# Mutating a nanobody against a DUF736 domain-containing protein

The target was a DUF736 domain-containing protein, and the sequence used may represent just one domain of it.

Target sequence: MAQIGTFTVKNGTYTGTIRTMTINVKAQLVPNKDKGSDGAPHFRLYAGGAELGAAWRQDSKDGETPYLAVRLDDPSFAAPVRAAFFENENEGTGVLVWNRPKAG

Starting nanobody (VHH): QLQLVESGGGLVQPGGSLRLSCEASGFTYDIIFSYWYRQAPGKQRELVAFIVSSGGTEYADSVKGRFTISRDNAKNTVYLQMNSLRPEDTAIYYCAKDVVVRRGLEDYWGKGTPVTVSS

Backbone model:
């Protein structure tokens, strides 16, 4: 499991950096105001002008701090990246966490 | 431990239909993504479909319009409705789920259910 990004929030938008061995980009999680479908993502994730992915807000089962389910995809990726975004409401921050899928 | 059990696979003729089920049991964590993967003999495992717990779905291009992923949260079950089956859909189909555990991300896999599409 790896933390691949750190973000801070202002006015509902998270801004930060996604960094791995091959990725180092500024990124934003921008609220999605689209009301068109029930499955629509709650945020879209951008790097510069390019949309890299989407995020869906999840309420935790224990009623604790909500988090986001995040999916990233780009032509340069071998496969879509699946991640979770954990908020720290007290600090106005968040971290993006990834884990390598098991081979099955 | 979260356990995933697939069912509903079998032998079917081309053009037929099958409905796969993936029932989750054991301790309960926050499931954020549920998936169907498949692996044909001699090939790499490939994503077939996924569903976000909030309802969003995506499909591999090869199955769009033929396969539908859905869920029944009351039964802790995810389904794959497979219509207009083709011989190339022959594979072992695996259910997988990503879960959040104490601010970490973990994945769980079923043992698979075989599907054979043949005359």
């Amino acid at each position: 499991m790896a933390q691949i990004g750190t973000f801070t929030v202002k006015n509902g938008t998270y801004t930060g950096t996604i960094r791995t061995m091959t990725i180092n980009v500024k990124a934003q999680l921008v609220p999605n105001k689209d009301k068109g479908s029930d499955g629509a993502p709650h945020f879209r994730l951008y790097a510069g002008g390019a949309e890299l992915g989407a995020a869906w807000r999840q309420d935790s089962k224990d009623g604790e701090t909500p988090y986001l389910a995040v999916r990233l995809d780009d032509p340069s990726f071998a496969a879509p990246v699946r991640a979770a975004f954990f908020e720290n409401e007290n600090e106005g921050t968040g971290v993006l966490v990834w884990n390598r899928p098991k081979a099955g | 431990q979260l356990q995933l059990v697939e069912s509903g696979g079998g032998l079917v003729q081309p053009g037929g239909s099958l409905r796969l089920s993936c029932e989750a049991s054991g301790f309960t964590y926050d499931i954020i993504f549920s998936y169907w993967y498949r692996q044909a003999p001699g090939k790499q495992r490939e994503l077939v479909a996924f569903i976000v717990s909030s309802g969003g779905t995506e499909y591999a291009d090869s199955v769009k319009g033929r396969f539908t992923i859905s869920r029944d949260n009351a039964k802790n079950t995810v389904y794959l409705q497979m219509n207009s089956l083709r011989p190339e859909d022959t594979a072992i189909y695996y259910c997988a789920k990503d879960v959040v555990v104490r601010r970490g991300l973990e994945d769980y896999w079923g043992k698979g259910t075989p599907v054979t599409v043949s005359s």

The site lay across the target's strands, which presented aromatic residues (Trp56, Tyr67, Phe86), small alanines (Ala69, Ala83, Ala84) and positively charged arginines (Arg71, Arg82). It extended to the loop at Ser60 and Lys61 and to the C-terminal stretch from Asn99 onward. The nanobody met this surface with all three CDR loops and part of its framework. Numbering is sequential along each chain and follows no antibody scheme.

All structures and binding effects described here were predicted by computation, not measured at the bench. Each variant was made from the working design, meaning the best design up to that point.

## Tyr35Phe

The predicted effect of Tyr35Phe on binding was neutral, and the starting sequence remained the working design. In CDR1, Tyr35 had both packed against target Arg82 and hydrogen-bonded to it. Phenylalanine, lacking the hydroxyl, kept only the packing. Elsewhere, binder Phe50 gained contact with target Trp56, while binder Arg103 lost its hydrogen bond to the backbone of target Glu87.

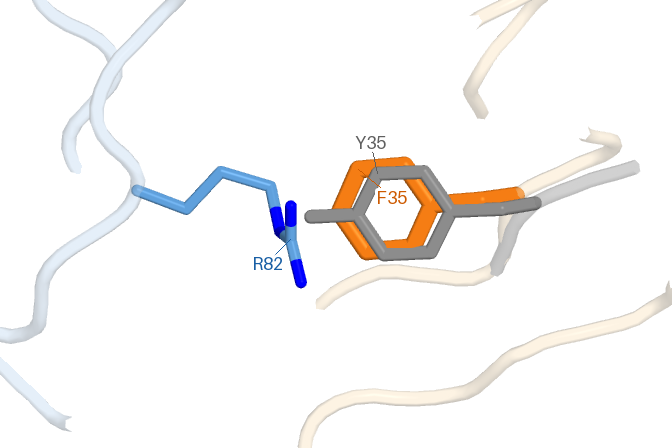
Tyr35Phe beside target Arg82, with the old side chain in gray, the new one in orange and the target in blue. These views use one predicted model apiece and draw its polar contacts as dashes; the text follows the consensus of the predictions, so the two can differ.

## Asp30Ser

The Asp30Ser variant's modelled engagement with the target faded, so it was dropped. Asp30 in CDR1 had rested against target Ser60, Lys61 and Tyr67, hydrogen-bonding to Tyr67 and the Lys61 backbone. Serine kept only the backbone bond, perhaps being too short to bridge loop and strand. The bond from binder Arg103 to target Glu87 also disappeared.

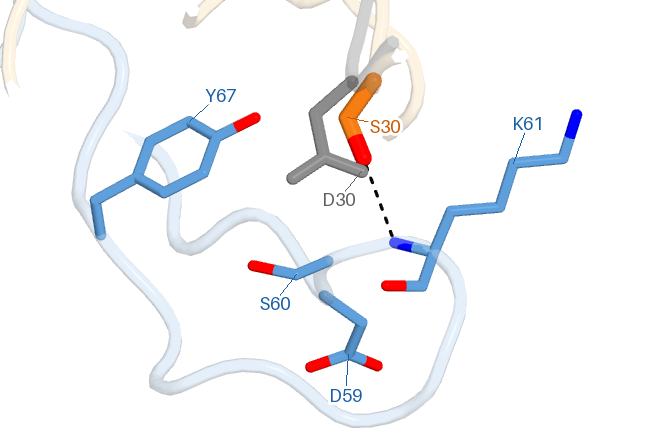
Asp30Ser with target Asp59, Ser60, Lys61 and Tyr67.

## Asp98Tyr

Asp98Tyr was predicted to leave the nanobody binding less tightly and was not kept. Asp98 in CDR3 had formed a salt bridge with target Arg82. The variant could not be placed reliably on the target, but trading a compact negative charge for a large neutral ring presumably sacrificed that pairing.

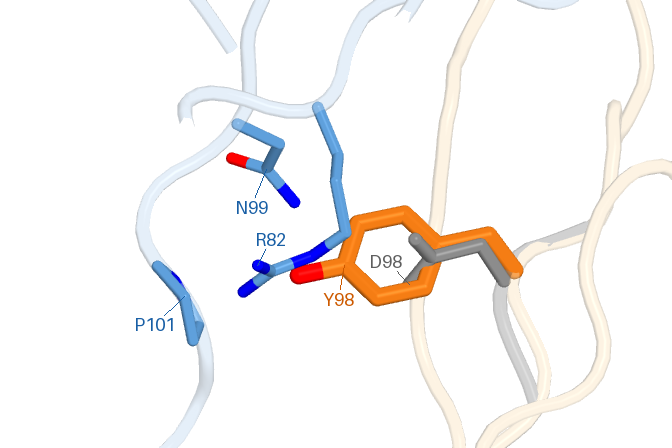
Asp98Tyr with target Arg82, Asn99 and Pro101.

## Val52Glu

The computed effect of Val52Glu was detrimental, and valine stayed. This CDR2 residue had packed against target Trp56. No dependable binding geometry emerged with glutamate, whose longer, charged side chain may have been a poor fit beside the indole ring.

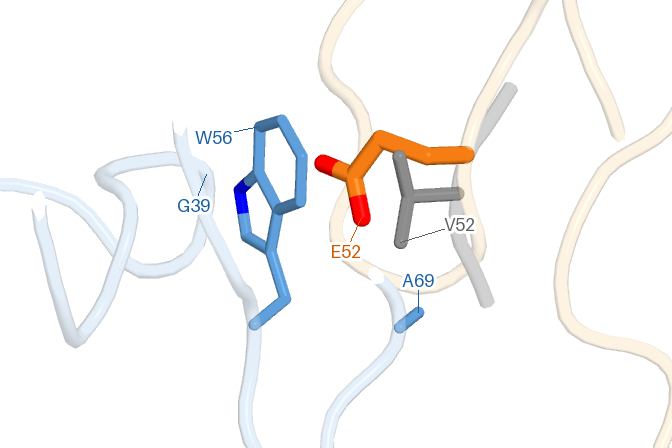
Val52Glu with target Gly39, Trp56 and Ala69.

## Phe50Trp

The Phe50Trp variant's predicted engagement remained steady, leaving the working design unchanged. Phe50 in CDR2 had lain against target Arg71, and tryptophan kept that contact while also reaching target Trp56. Either ring offers a flat face to an arginine, and the extra reach brought no evident benefit.

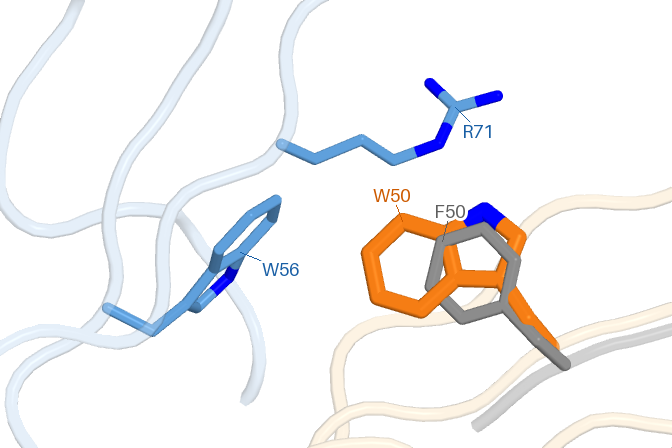
Phe50Trp with target Trp56 and Arg71.

## Asp30Met

In the prediction, Asp30Met loosened binding, and it was set aside. Methionine touched target Tyr67 but lost aspartate's hydrogen bonds and its packing on target Ser60 and Lys61. Binder Leu105 picked up target Ala84, while binder Arg103 let go of target Glu87. Together with the serine result, this suggested that the position needed both the reach and the hydrogen-bond acceptors of a carboxylate.

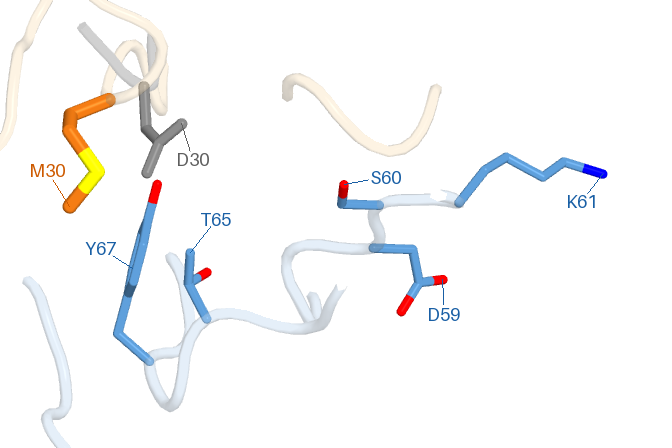
Asp30Met with target Ser60, Lys61, Thr65 and Tyr67.

## Val100Ile

The modelled effect of Val100Ile was neutral, so valine was retained. At this CDR3 position, both branched side chains packed against target Tyr67 and Phe86, and the added carbon seemed tolerable. The bond between binder Arg103 and target Glu87 was again lost without a penalty, suggesting that it mattered little.

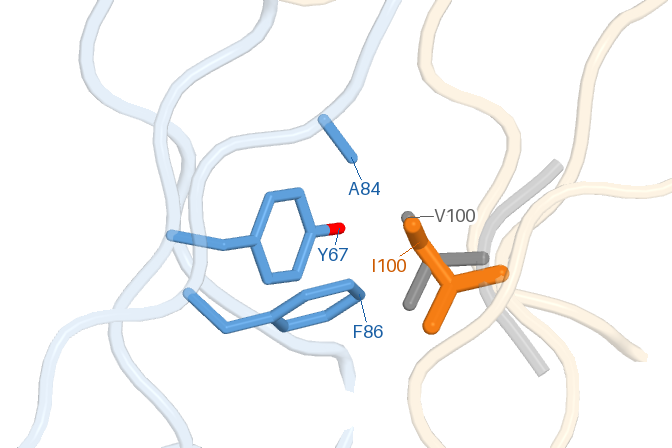
Val100Ile with target Tyr67, Ala84 and Phe86.

## Asp107Arg

The Asp107Arg variant's predicted engagement fell sharply, and it was discarded. Asp107 in CDR3 had held the target's C-terminal stretch, packing against Pro101 and Lys102 and hydrogen-bonding with the latter. The new complex was too uncertain to interpret. A long, positive side chain may have disturbed those bonds and been repelled by this basic part of the target.

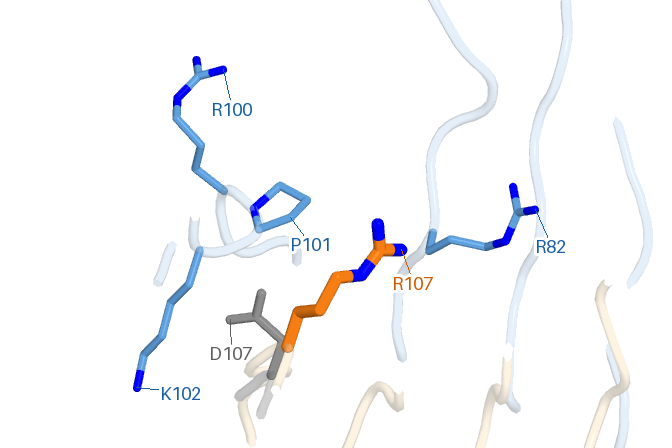
Asp107Arg with target Arg82, Arg100, Pro101 and Lys102.

## Ser54Met

Ser54Met was predicted to leave the nanobody binding about as tightly and was not adopted. Ser54 in CDR2 had only grazed target Asp38, Gly39, Trp56 and Gln58. Methionine settled against Trp56, but hydrophobic contact at this apparently peripheral position added little.

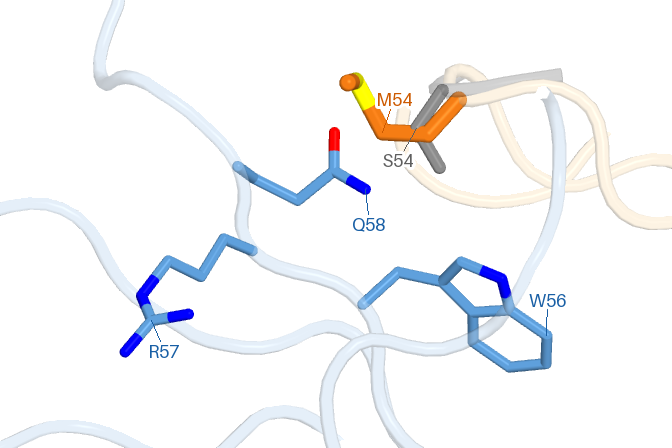
Ser54Met with target Trp56, Arg57 and Gln58.

## Ser53Asn

The computed effect of Ser53Asn was neutral, and serine stayed. Ser53 in CDR2 had hydrogen-bonded to target Gln58, whereas asparagine hardly met it. The backbone of binder Ile31 bonded to Gln58 instead, which may have offset the loss.

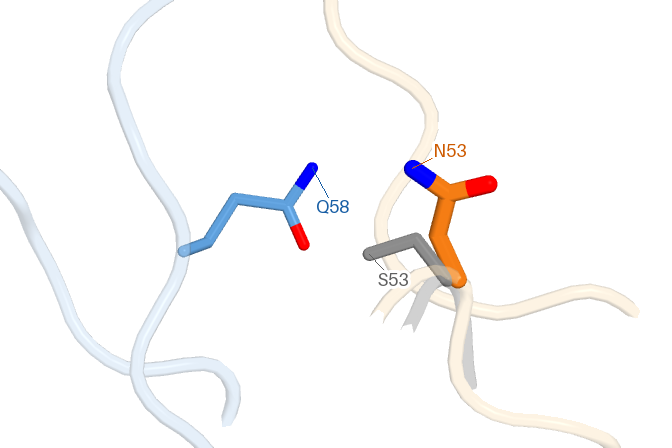
Ser53Asn with target Gln58.

## Val52Leu

The Val52Leu variant's predicted engagement weakened, so it was not carried forward. Without a trustworthy model of the complex, the fate of valine's contact with target Trp56 was unknown. Since hydrophobic leucine and charged glutamate both fared worse, the position probably depended on valine's short, branched shape.

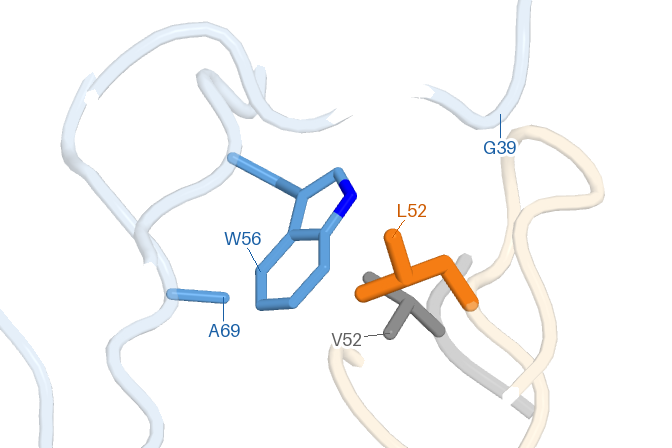
Val52Leu with target Gly39, Trp56 and Ala69.

## Val100Phe

As computed, Val100Phe left the nanobody binding far less tightly, and it was rejected. Valine had fitted against target Tyr67 and Phe86, but no reliable arrangement was found with phenylalanine. A space that accepted isoleucine was plausibly too small for a rigid ring.

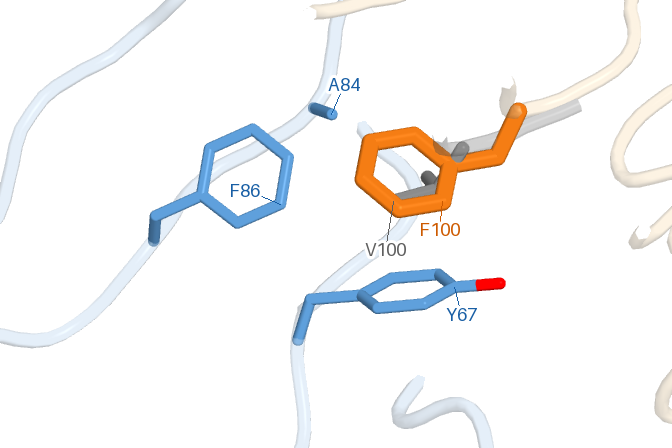
Val100Phe with target Tyr67, Ala84 and Phe86.

## Ile32Trp

The predicted effect of Ile32Trp was strongly detrimental, and the working design stood. Ile32 in CDR1 had nestled among target Gln58, Tyr67 and Ala69. The variant's placement was uncertain, though a bulky indole could well have crowded this patch and held the loop away from the strands.

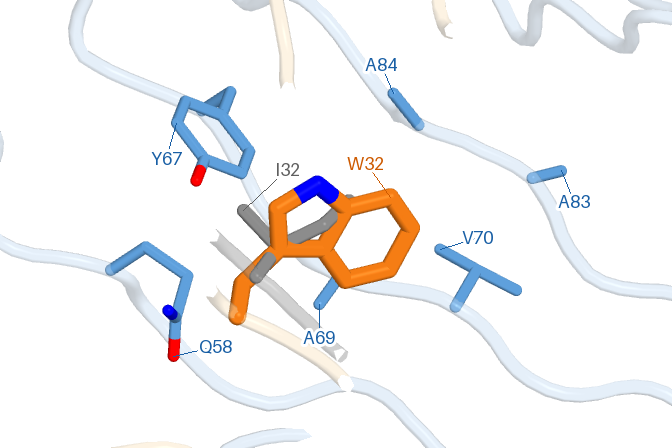
Ile32Trp with target Gln58, Tyr67, Ala69 and nearby strand residues.

## Val100Tyr

The Val100Tyr variant's modelled engagement dropped steeply, so valine again remained. As with phenylalanine, no credible geometry replaced valine's packing on target Tyr67 and Phe86. The similar results with and without a hydroxyl pointed to ring bulk as the likely problem.

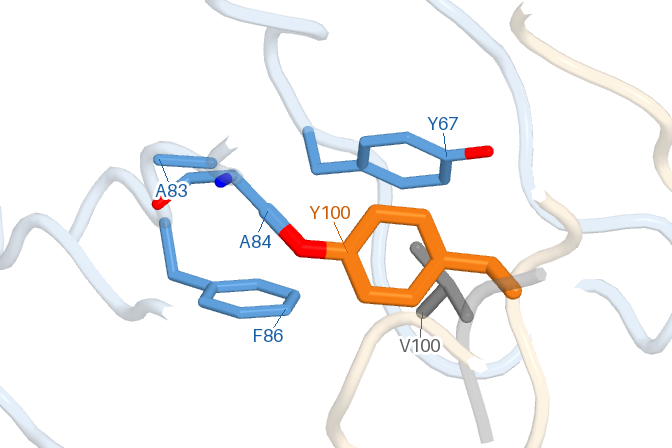
Val100Tyr with target Tyr67, Ala83, Ala84 and Phe86.

## Tyr35Gln

Tyr35Gln was predicted to leave the nanobody binding far more tightly, and this variant became the working design. Like tyrosine, glutamine packed against target Arg82 and hydrogen-bonded to it. Binder Arg45, in the framework, gained a hydrogen bond to the backbone of target Lys102, and binder Phe50 reached target Trp56, as it had in the neutral Tyr35Phe variant.

These contacts did not fully explain so large a gain. A slimmer, flexible amide may have accommodated Arg82 better than either aromatic ring while still offering it a hydrogen-bond acceptor.

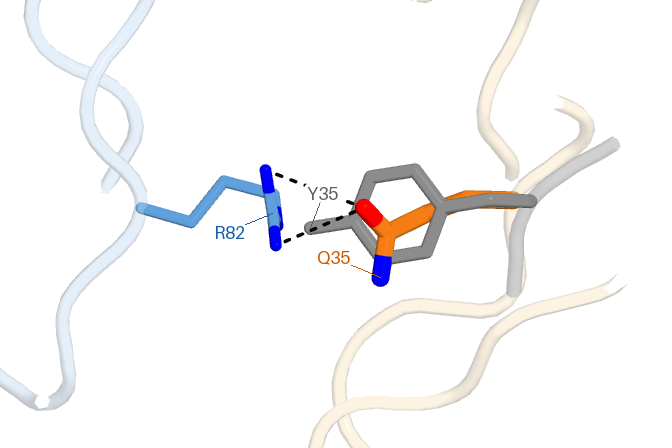
Tyr35Gln with target Arg82.

## Phe33Trp

The computed effect of Phe33Trp was neutral against the working design, which now carried Gln35, so phenylalanine stayed. Phe33 in CDR1 had covered target Ala69, Val70 and Arg82, and tryptophan added Trp56 and Arg71. Binder Phe50 shifted from target Trp56 to Arg82, while binder Glu58 and Leu105 gained packing on target Arg71 and Ala84, respectively. However, binder Ile32 and Ser53 lost their contacts with target Gln58, so gains and losses may have cancelled.

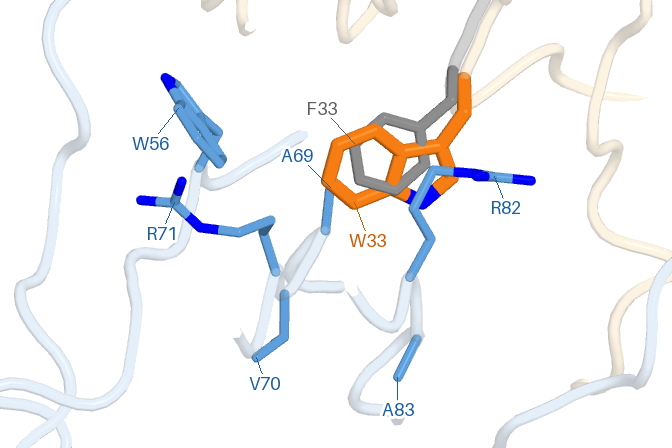
Phe33Trp with target Trp56, Ala69, Val70, Arg71, Arg82 and Ala83.

## Ile32Leu

The Ile32Leu variant's predicted engagement intensified, and the working design became Tyr35Gln + Ile32Leu. Leucine preserved the contacts with target Gln58, Tyr67 and Ala69 and also reached Ala84. Binder Ser53 gained packing against target Gln58. Moving the branch one carbon outward apparently filled this patch better without adding the volume of tryptophan.

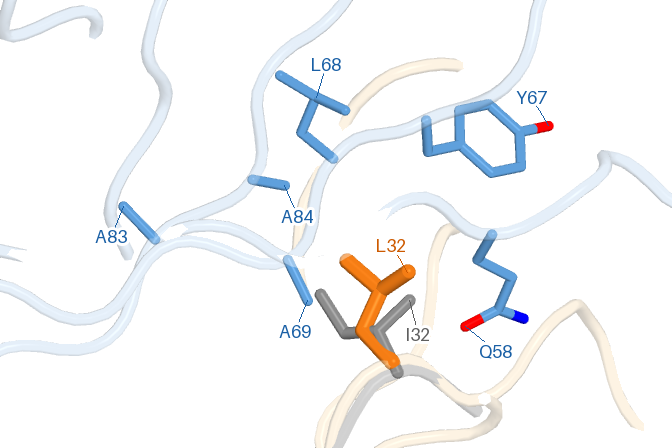
Ile32Leu with target Gln58, Tyr67, Leu68, Ala69, Ala83 and Ala84.

## Glu58Thr

In the model, Glu58Thr tightened binding, and it joined the working design. Binder Glu58 in CDR2 had touched target Trp56 and formed a salt bridge with target Arg71. Threonine instead hydrogen-bonded to Arg71 and packed against both it and target Pro80.

Binder Phe50 moved from target Trp56 to Pro80 and Arg82, binder Phe33 exchanged target Val70 for Ala83, and binder Leu105 lost its backbone hydrogen bond to target Asn99. The shorter side chain may have allowed a closer fit around Pro80 that outweighed the lost charge pair.

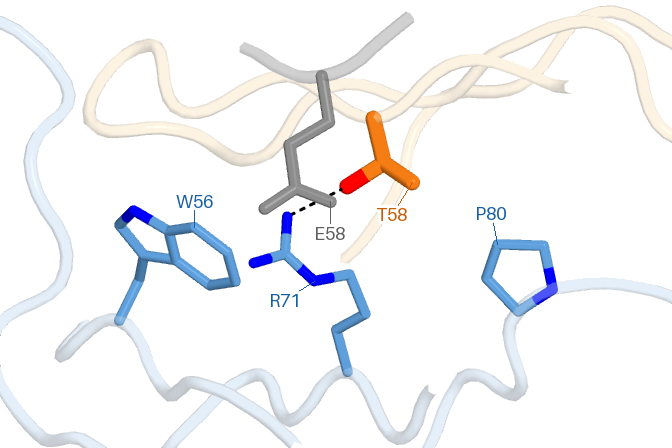
Glu58Thr with target Trp56, Arg71 and Pro80.

## Gly104Asn

The predicted effect of Gly104Asn was neutral, and glycine was kept. Binder Gly104 in CDR3 had only brushed target Met1, Phe86 and Val97. Asparagine packed against Met1, but contact with a possibly mobile chain end seemed to offer little.

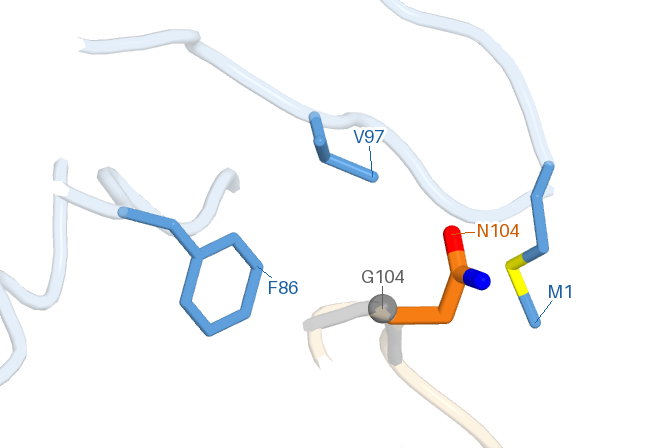
Gly104Asn with target Met1, Phe86 and Val97.

## Ile32Leu + Tyr35Gln + Glu58Thr

The best design overall was Ile32Leu + Tyr35Gln + Glu58Thr. Its predicted binding was far better than that of the starting nanobody, and its interface was modelled with confidence.

Final sequence: QLQLVESGGGLVQPGGSLRLSCEASGFTYDILFSQWYRQAPGKQRELVAFIVSSGGTTYADSVKGRFTISRDNAKNTVYLQMNSLRPEDTAIYYCAKDVVVRRGLEDYWGKGTPVTVSS

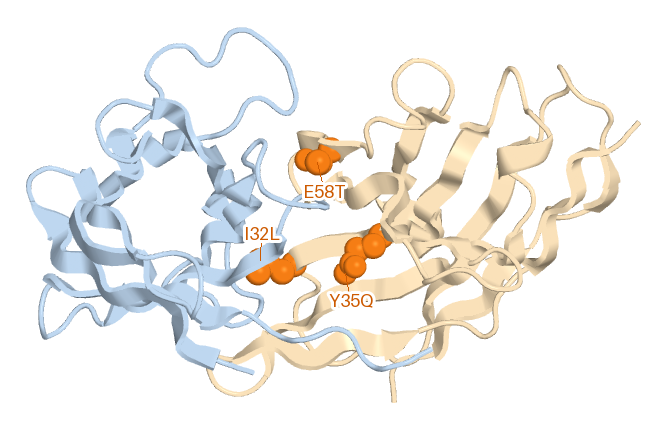
The whole final complex, with the target in pale blue, the binder in pale orange and the side chains of Leu32, Gln35 and Thr58 as orange spheres.

## What this target wants from a binder

The predictions favored polar partners around target Arg82: a salt bridge from binder Asp98 and hydrogen bonds from Tyr37 and Gln35, with glutamine much preferred to either ring tried at position 35. They also favored keeping the aspartates that gripped the target's loops, Asp30 at target Lys61 and neighboring Tyr67, and Asp107 along target Asn99, Pro101 and Lys102. Target Arg71 did not appear to need an opposing charge, and was better served by a small, hydrogen-bonding threonine at binder position 58, alongside an aromatic residue at 50.

Against the target's aromatic and alanine-rich strands, the predictions favored modest aliphatic side chains of particular shapes: leucine at binder position 32, valine at 52, and valine or isoleucine at 100. Phenylalanine was sufficient at 33 and 50, and the larger residues tried at 53, 54 and 104 brought no advantage.

The changes most strongly disfavored were tryptophan at binder position 32, aromatic rings at 100 and charge reversal at 107. The predictions also argued against lengthening Val52 or giving up the carboxylates of Asp30 and Asp98.